# Shaping a minibinder against a SocA domain protein

The binder covers a largely helical patch of its target, where methionine, valine and leucine side chains lie among lysines, with strand and loop residues alongside. The target is a type II toxin-antitoxin system antitoxin SocA domain-containing protein from Bacteroidaceae.

Target sequence: MAIGLLNKNKIKLLSFEYLLYHFMIWYEEDQKISDTSHHKFLSEFSRLKALKLLFLVAAIQDDCQKDLLPIFDKFYAMQHGPVESDIYNAMVRDDFKYFRFQNRQTSFKEQVFSGFEEIENKRSLDNAIYLLKKANPKIVSYPAMELVDITHKWISWKSAYMVAQMLGKGSQLMPTDLIKNDHQFFTL

Starting binder: MDDDFDDLYKFFERAFREFLRKYGLTSDDFDPDDDDDPSGLASKVVRFLAEEGREFDEENDRR

Predicted structure:
Amino acid sequence: MAIGLLNKNKIKLLSFEYLLYHFMIWYEEDQKISDTSHHKFLSEFSRLKALKLLFLVAAIQDDCQKDLLPIFDKFYAMQHGPVESDIYNAMVRDDFKYFRFQNRQTSFKEQVFSGFEEIENKRSLDNAIYLLKKANPKIVSYPAMELVDITHKWISWKSAYMVAQMLGKGSQLMPTDLIKNDHQFFTL
Amino acid sequence: MDDDFDDLYKFFERAFREFLRKYGLTSDDFDPDDDDDPSGLASKVVRFLAEEGREFDEENDRR
């Protein structure tokens, strides 16, 4: 039991870093950046922006209703949209292998991404990125607060956040099945 | 300015009060410091509001 939970958490963290790496490639293509230092991406991708894009890429479904919610199953409704609590805690604890997350920007801890070869479900991650890019090719370049506004349209966020507010809590779990069955929004 | 949002918010308030009344609950039955929700009660309210809110939005989103 505990070993299985630890493995699940490691898969979640590595999957997130894989997604973030591909957001970097996508962002730099969209912005026509050729700088190999990646400074513009790193300064652009705050914790908030990364967490909002994670929700959107995790929730988007293919034609068979498959998504990444089995991997990212701890979304809490907070004031600024859905937050995956394990990912947020890992950001705060500096638990990632390749990226470090600061208040306003991201930096590299390691740029040789050899651990990505260990991801067994890489195809599912690639497909989610493809689907999000198809749904809104510019979303990777949206300011964080516009991403927040998109996530605020989701009934799964609205209902969970309303319960948090009515109960005097800062956040409330968004049940995965409600996210999955929501009307999905990927634009303003 | 957004009448749809104000209407949804008021709808959620009424739905929450109805849930409490139906099950004989008050706000005291919820622990605001407990994020784990061990009884599952807060999650039941979330599910109830989400379903009611989806139906509300579908009726008003006719374009």
């Amino acid at each position: 039991m505990a070993i299985g939970l630890l493995n699940k958490n490691k898969i979640k963290l590595l999957s997130f870093e894989y997604l973030l790496y591909h957001f970097m490639i996508w962002y730099e293509e969209d912005q026509k950046i050729s700088d190999t230092s990646h400074h513009k991406f790193l300064s652009e991708f705050s914790r908030l922006k990364a967490l909002k894009l994670l929700f959107l890429v995790a929730a988007i479904q293919d034609d068979c209703q498959k998504d990444l919610l089995p991997i990212f199953d701890k979304f809490y409704a907070m004031q600024h949209g859905p937050v995956e609590s394990d990912i947020y805690n890992a950001m705060v604890r500096d638990d990632f292998k390749y990226f470090r997350f600061q208040n306003r920007q991201t930096s590299f801890k390691e740029q040789v991404f050899s651990g990505f070869e260990e991801i067994e479900n890489k195809r599912s991650l690639d497909n989610a990125i493809y689907l999000l890019k198809k749904a809104n090719p510019k979303i990777v370049s949206y300011p964080a607060m516009e991403l927040v506004d998109i996530t605020h349209k989701w009934i799964s966020w609205k209902s969970a956040y309303m319960v948090a507010q009515m109960l005097g809590k800062g956040s409330q779990l968004m049940p995965t099945d409600l996210i999955k069955n929501d009307h999905q929004f990927f634009t303003l | 300015m957004d009448d749809d949002f104000d209407d949804l918010y008021k709808f959620f308030e009424r739905a929450f009060r109805e849930f409490l009344r139906k099950y004989g609950l008050t706000s005291d039955d919820f622990d605001p410091d407990d994020d784990d929700d061990p009884s599952g009660l807060a999650s039941k309210v979330v599910r109830f509001l989400a379903e009611e809110g989806r139906e509300f939005d579908e009726e008003n989103d006719r374009r």

The binder has 63 residues and meets the target through two helices and their connecting loop. Every residue numbered above 63 below is the target's, and the rest are the binder's. All structures and binding outcomes here are computer predictions, with nothing measured. Each step mutates the best design so far and is compared with it, and mutations carry forward only where stated.

## 1. Y9W

Q: Tyr9, in the binder's first helix, rests against target Met162. What does tryptophan do here?

A: It is predicted to strengthen binding greatly, and Y9W is kept. Trp9 retains Met162 and reaches Gln165 and Met166, probably because its larger ring covers more of the target helix. In the binder loop, Asp35 gains a salt bridge to Lys169 and Pro38 meets Leu173.

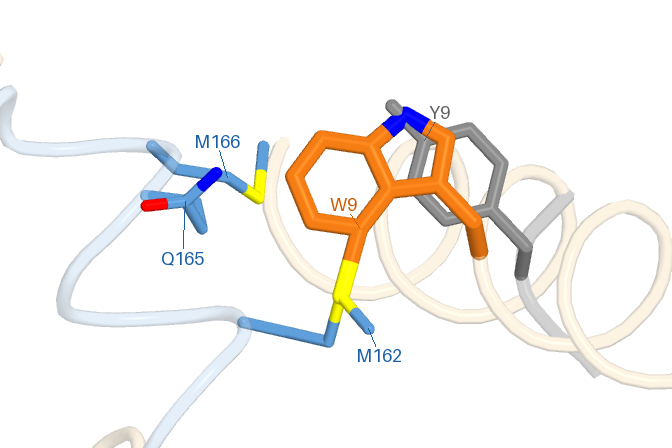
Y9W, with the old side chain gray, the new one orange, and target Met162, Gln165 and Met166 blue. The close-ups each come from a single predicted structure, whose polar contacts are dashed; the discussion ignores those that don't recur across predictions.

## 2. F12L

Q: Phe12, a turn along that helix, contacts target Lys158, Ser159 and Met162. How does leucine compare?

A: The modelled interface improves greatly, and F12L carries forward. Leu12 gives up Ser159, but Trp9 now reaches Lys158 and Tyr161, and Glu13 meets Met162. Removing the rigid ring may let its neighbors settle closer.

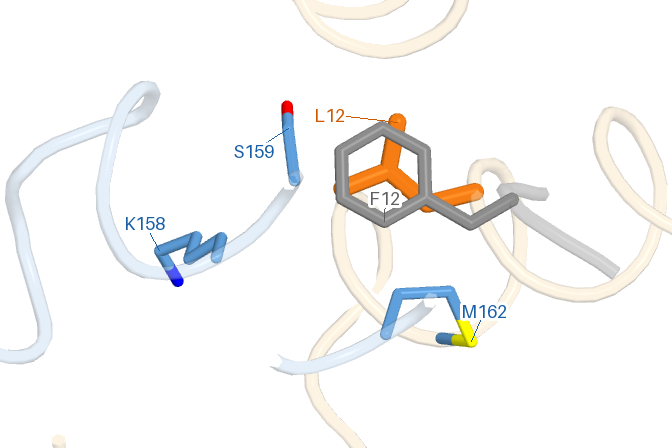
F12L beside target Lys158, Ser159 and Met162.

## 3. L12A and D35E

Q: Leu12 touches target Lys158 and Met162, while loop residue Asp35 has its Lys169 salt bridge and a backbone hydrogen bond to Gln172. What if they become alanine and glutamate?

A: The pair comes out far behind in the prediction. Ala12 trades Lys158 for Met166, Trp9 loses Lys158 and Tyr161, and Glu35 only grazes Tyr76 and Lys169. Thinner packing, the missing salt bridge or both could be responsible.

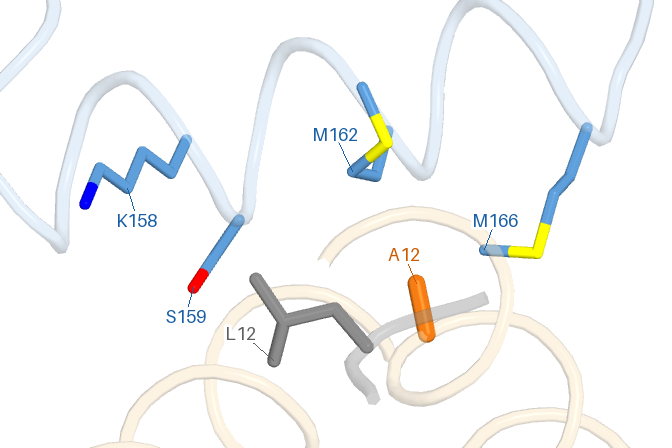
L12A with target Lys158, Ser159, Met162 and Met166.

## 4. L12I and D36K

Q: Leu12 lies against target Lys158 and Met162, and loop residue Asp36 hydrogen-bonds to Tyr76. How do isoleucine and lysine fare?

A: Predicted binding is about the same. Ile12 keeps both partners, suggesting that an aliphatic chain of leucine's size fits. Lys36 still touches Tyr76 without the hydrogen bond, while the loop gains backbone hydrogen bonds to Lys169 and Leu173 that may compensate.

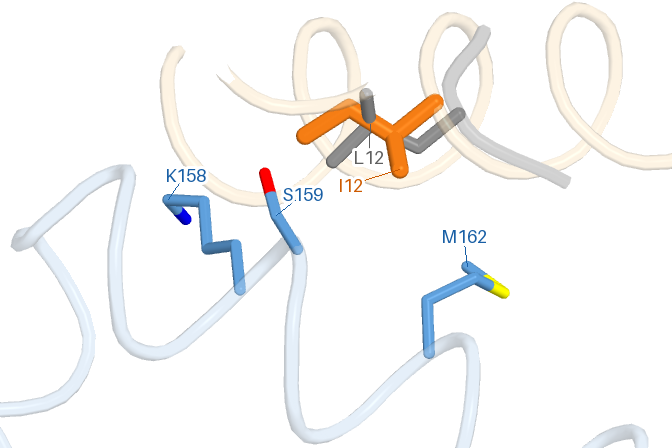
L12I near target Lys158, Ser159 and Met162.

## 5. D36K and L49F

Q: Asp36 bonds to target Tyr76, and Leu49 in the second helix contacts Ser159 and Met162. What follows from lysine at 36 and phenylalanine at 49?

A: The modelled interface deteriorates sharply. Phe49 adds Val163 and Met166, but Trp9 and Leu12 lose Lys158, and Lys36 makes only glancing contact. Since D36K was tolerated in step 4, crowding by the new ring is a plausible cause, though L49F is not tested alone.

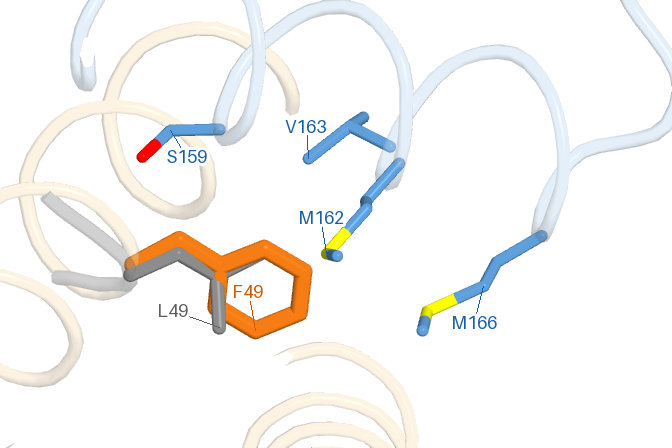
L49F among target Ser159, Met162, Val163 and Met166.

## 6. F30I

Q: Phe30, in the loop, leans on target Leu167. What happens with isoleucine?

A: This mutation is predicted to weaken binding. Ile30 still meets Leu167, but Phe16 loses that contact and Asp36 no longer nestles against Tyr76. The ring may help position the surrounding binder residues.

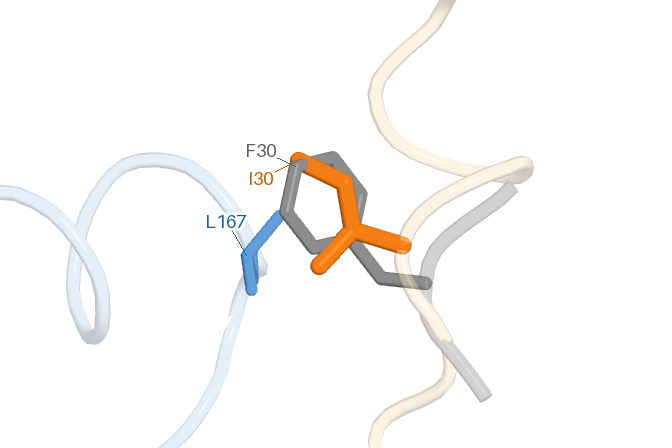
F30I next to target Leu167.

## 7. R54Q

Q: Arg54, in the second helix, just brushes target Ile155. Does glutamine change anything?

A: The prediction hardly moves. Gln54 and Asp57 both settle against Ile155, contacts that apparently add little.

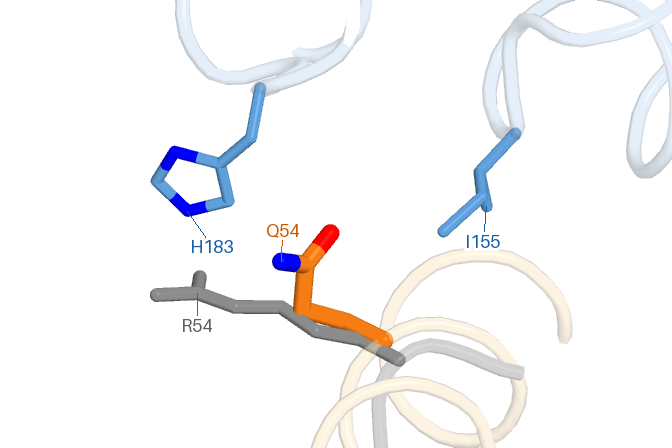
R54Q with target Ile155 and His183.

## 8. A42V and R47E

Q: In the second helix, Ala42 skims target Val163 and Gln172, while Arg47 contacts Pro175 and Leu178 and forms a salt bridge with Asp177. What do valine and glutamate bring?

A: Together they are predicted to weaken binding greatly. Val42 meets Gln172, Glu47 keeps only Leu178, and Asp36 loses Tyr76. Replacing a salt bridge with like charges is probably costly, although A42V may share the blame.

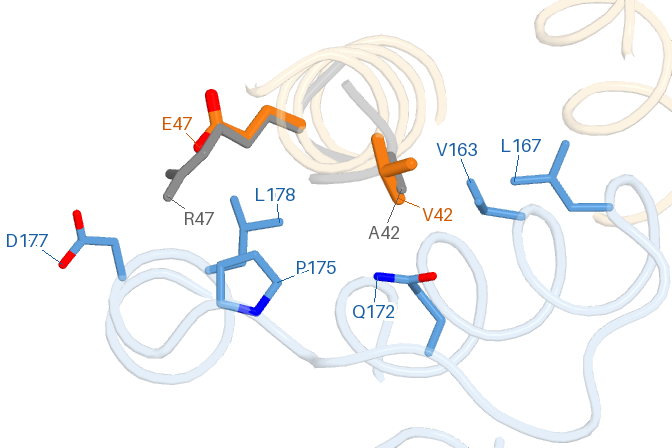
R47E and A42V with target Val163, Leu167, Gln172, Pro175, Asp177 and Leu178.

## 9. A50L

Q: Ala50, in the second helix, touches target Leu178 and makes a backbone hydrogen bond to Ser159. How does leucine do?

A: It comes out about level in the prediction. Leu50 keeps both interactions and adds Ile155 and Ser156. Asp36 loses its packing against Tyr76, which might offset the gain.

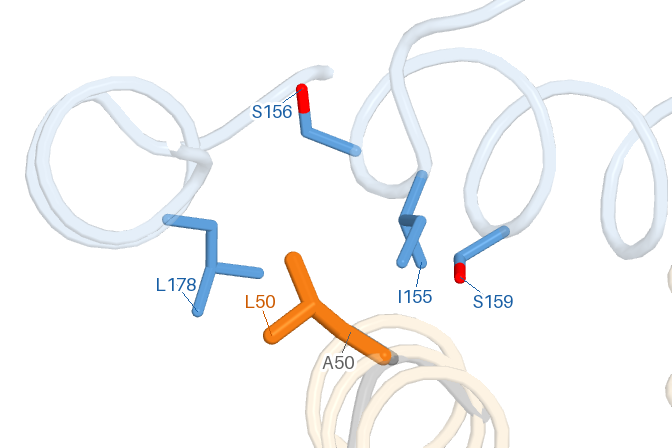
A50L beside target Ile155, Ser156, Ser159 and Leu178.

## 10. L12V

Q: Leu12 sits against target Lys158 and Met162. What is the effect of valine?

A: The design falls far behind in the prediction. Val12 reaches only Met162, while Glu13 loses Met166 and Phe16 loses Leu167. The site seems to select for size, with valine and alanine too short, phenylalanine too bulky, and leucine or isoleucine fitting.

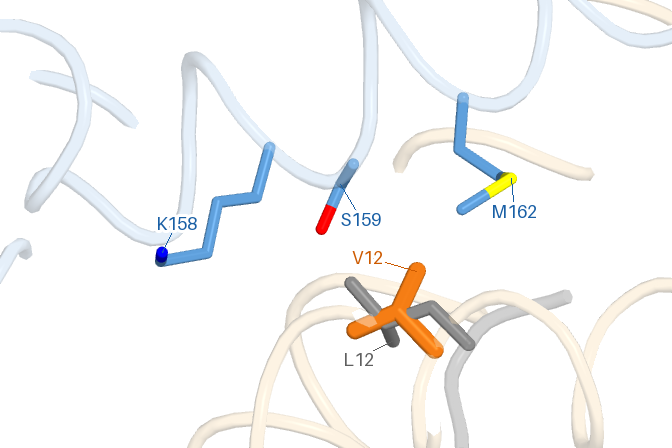
L12V facing target Lys158, Ser159 and Met162.

## 11. V46A and D57M

Q: In the second helix, Val46 contacts target Ser159, Ala160, Val163 and Gln172, and Asp57 grazes Ile155. What if they become alanine and methionine?

A: The modelled interface improves, and both mutations are kept. Ala46 touches only Ala160, while Met57 lies against Phe185. Phe5 gains Lys153 and Pro38 gains Pro175, though Arg47 and Ala50 leave Leu178. Methionine suits an aromatic partner and alanine may ease a tight fit, but their contributions cannot be separated.

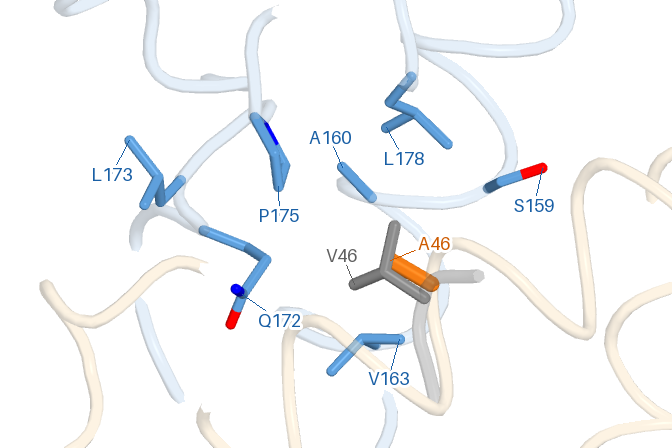
V46A amid target Ser159, Ala160, Val163, Gln172, Leu173, Pro175 and Leu178.

## 12. A50V

Q: Ala50 now has only its backbone hydrogen bond to target Ser159. How does valine fare?

A: The modelled interface holds steady. Val50 keeps the bond and contacts Ser156, Ser159, Pro175 and Leu178. Pro38 loses Pro175, so contact may be redistributed more than improved.

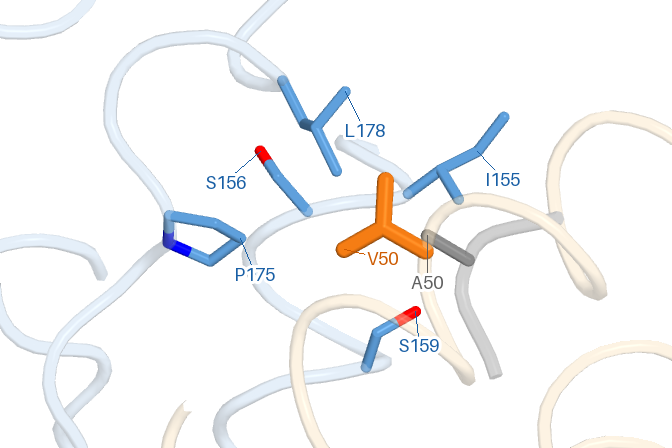
A50V with target Ile155, Ser156, Ser159, Pro175 and Leu178.

## 13. A50L and D61R

Q: Ala50 bonds through the backbone to target Ser159, and Asp61, late in the second helix, touches Phe185. What do leucine and arginine do?

A: Predicted binding is essentially unchanged. Leu50 spreads across Ile155, Ser156, Leu178, Asn181 and Asp182, and Arg61 stays on Phe185. Arg54 exchanges Phe185 for a hydrogen bond to the Asn181 backbone, so gains and losses may cancel.

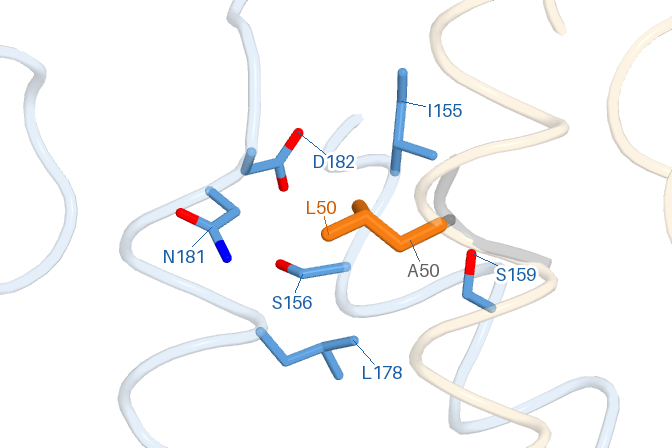
A50L among target Ile155, Ser156, Ser159, Leu178, Asn181 and Asp182.

## 14. S27T and R54Q

Q: Loop residue Ser27 brushes target Leu167, and Arg54 rests on Phe185. How do threonine and glutamine compare?

A: Neither design leads in the prediction. Thr27 makes fuller contact with Leu167, Gln54 keeps Phe185, and Met57 adds Ile155. As in step 7, the positive charge at 54 appears dispensable.

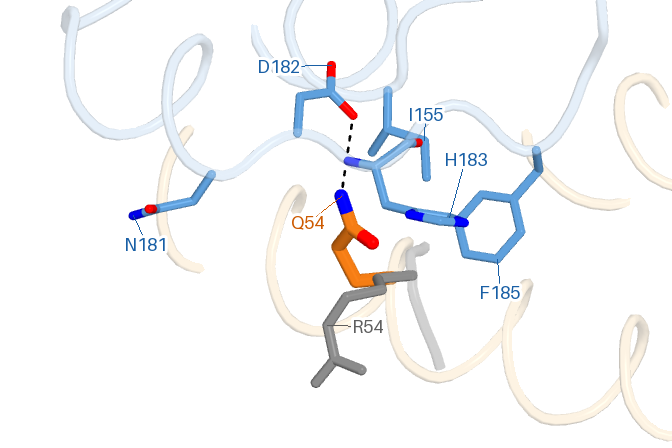
R54Q near target Ile155, Asn181, Asp182, His183 and Phe185.

## 15. A50L

Q: With Ala46 and Met57 in place, what does leucine alone do at Ala50, the backbone partner of target Ser159?

A: The modelled interface is about as good as before. Leu50 makes the same contacts as in step 13, and Arg54 again leaves Phe185. This suggests that D61R was masking no benefit and that added bulk at 50 earns little.

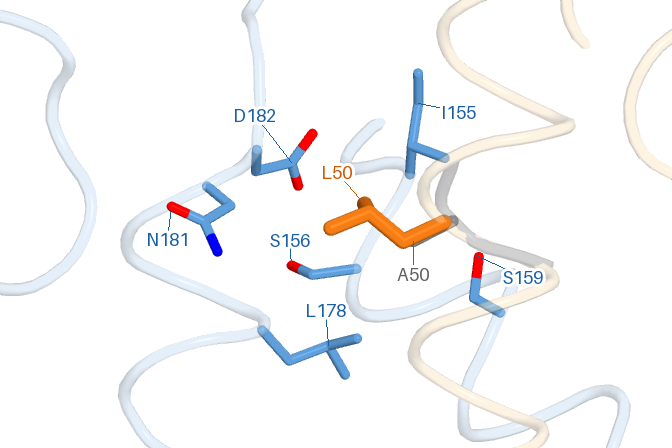
A50L against target Ile155, Ser156, Ser159, Leu178, Asn181 and Asp182.

## 16. F5W and V45I

Q: Phe5, in the first helix, contacts target Lys153, Lys158 and Phe186, and Val45, in the second, touches Val163. What comes of tryptophan and isoleucine?

A: Binding is predicted to weaken greatly. Trp5 retains only Lys158, and Ile45 stays on Val163. The loop loses its Lys169 salt bridge and Pro38's contact with Leu173. Either larger side chain could be pushing the binder out of position.

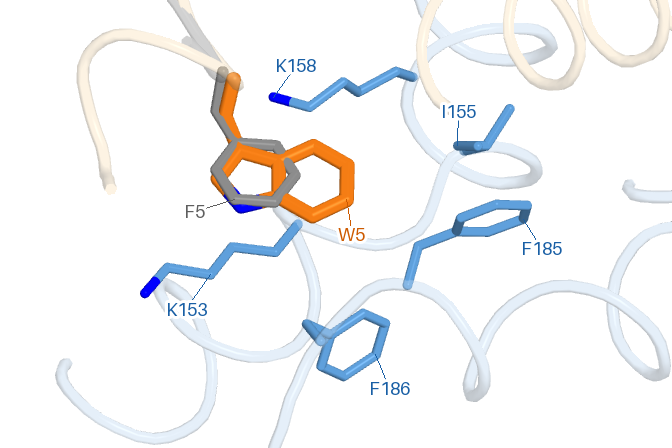
F5W with target Lys153, Ile155, Lys158, Phe185 and Phe186.

## 17. F30V and R54D

Q: Phe30 contacts target Leu167, and Arg54 contacts Phe185. What happens with valine and aspartate?

A: This pair lands far behind in the prediction. Both contacts persist and Asp54 adds a hydrogen bond to His183, but Phe16 loses Leu167 and Asp35 loses its packing against Lys169. The echo of step 6 points toward the missing ring, without clearing R54D.

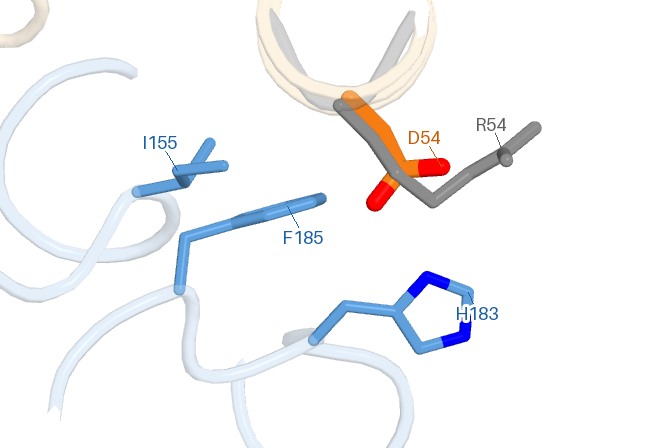
R54D beside target Ile155, His183 and Phe185.

## 18. S27T

Q: Ser27 makes faint contact with target Leu167. What does threonine do by itself?

A: It leaves predicted binding about where it was. Thr27 lies against Leu167 and no other contacts shift, so the added methyl group seems to matter little.

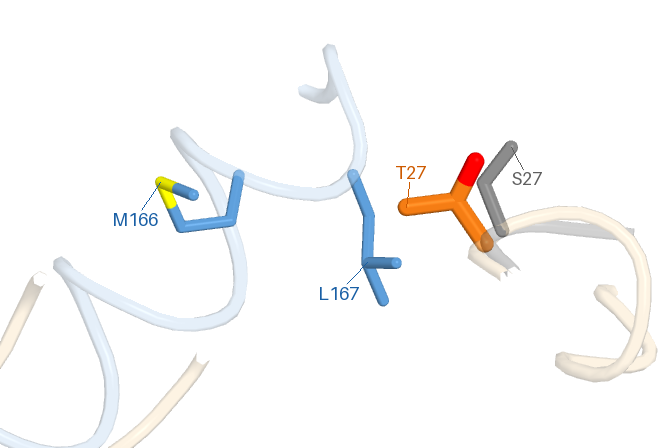
S27T near target Met166 and Leu167.

## The resulting design

The best design overall comes from step 11 and carries Y9W, F12L, V46A and D57M. It comes out far ahead of the start in the prediction, and its interface is modelled with confidence.

Final binder: MDDDFDDLWKFLERAFREFLRKYGLTSDDFDPDDDDDPSGLASKVARFLAEEGREFMEENDRR

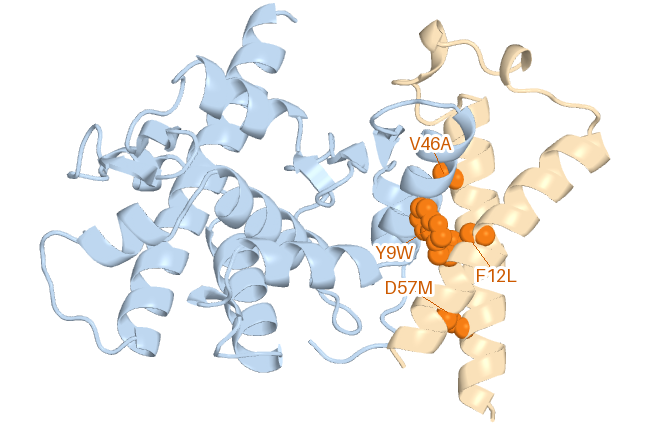
The final complex, with the target pale blue, the binder pale orange and the mutated side chains as orange spheres.

## What this target wants

The predictions favor hydrophobic cover over the target helix from Lys158 to Leu167. On the binder, that means tryptophan at 9 and a leucine-sized aliphatic chain at 12, supported by Phe5, Phe16, Val45 and Leu49. They also favor alanine at 46 together with methionine at 57, which reaches target Phe185.

Around this core, the favored designs retain Phe30 against target Leu167 and the salt bridges from Asp35 to Lys169 and from Arg47 to Asp177. Threonine at 27, valine or leucine at 50, glutamine at 54 and arginine at 61 are tolerated without predicted gain, so extra contact alone is a poor guide.

The predictions argue against a short or aromatic side chain at 12 and against removing the ring at 30. On the less certain evidence of paired mutations, they also disfavor more bulk at 5, 42, 45 or 49, a longer acid at 35, and negative charge at 47 or 54.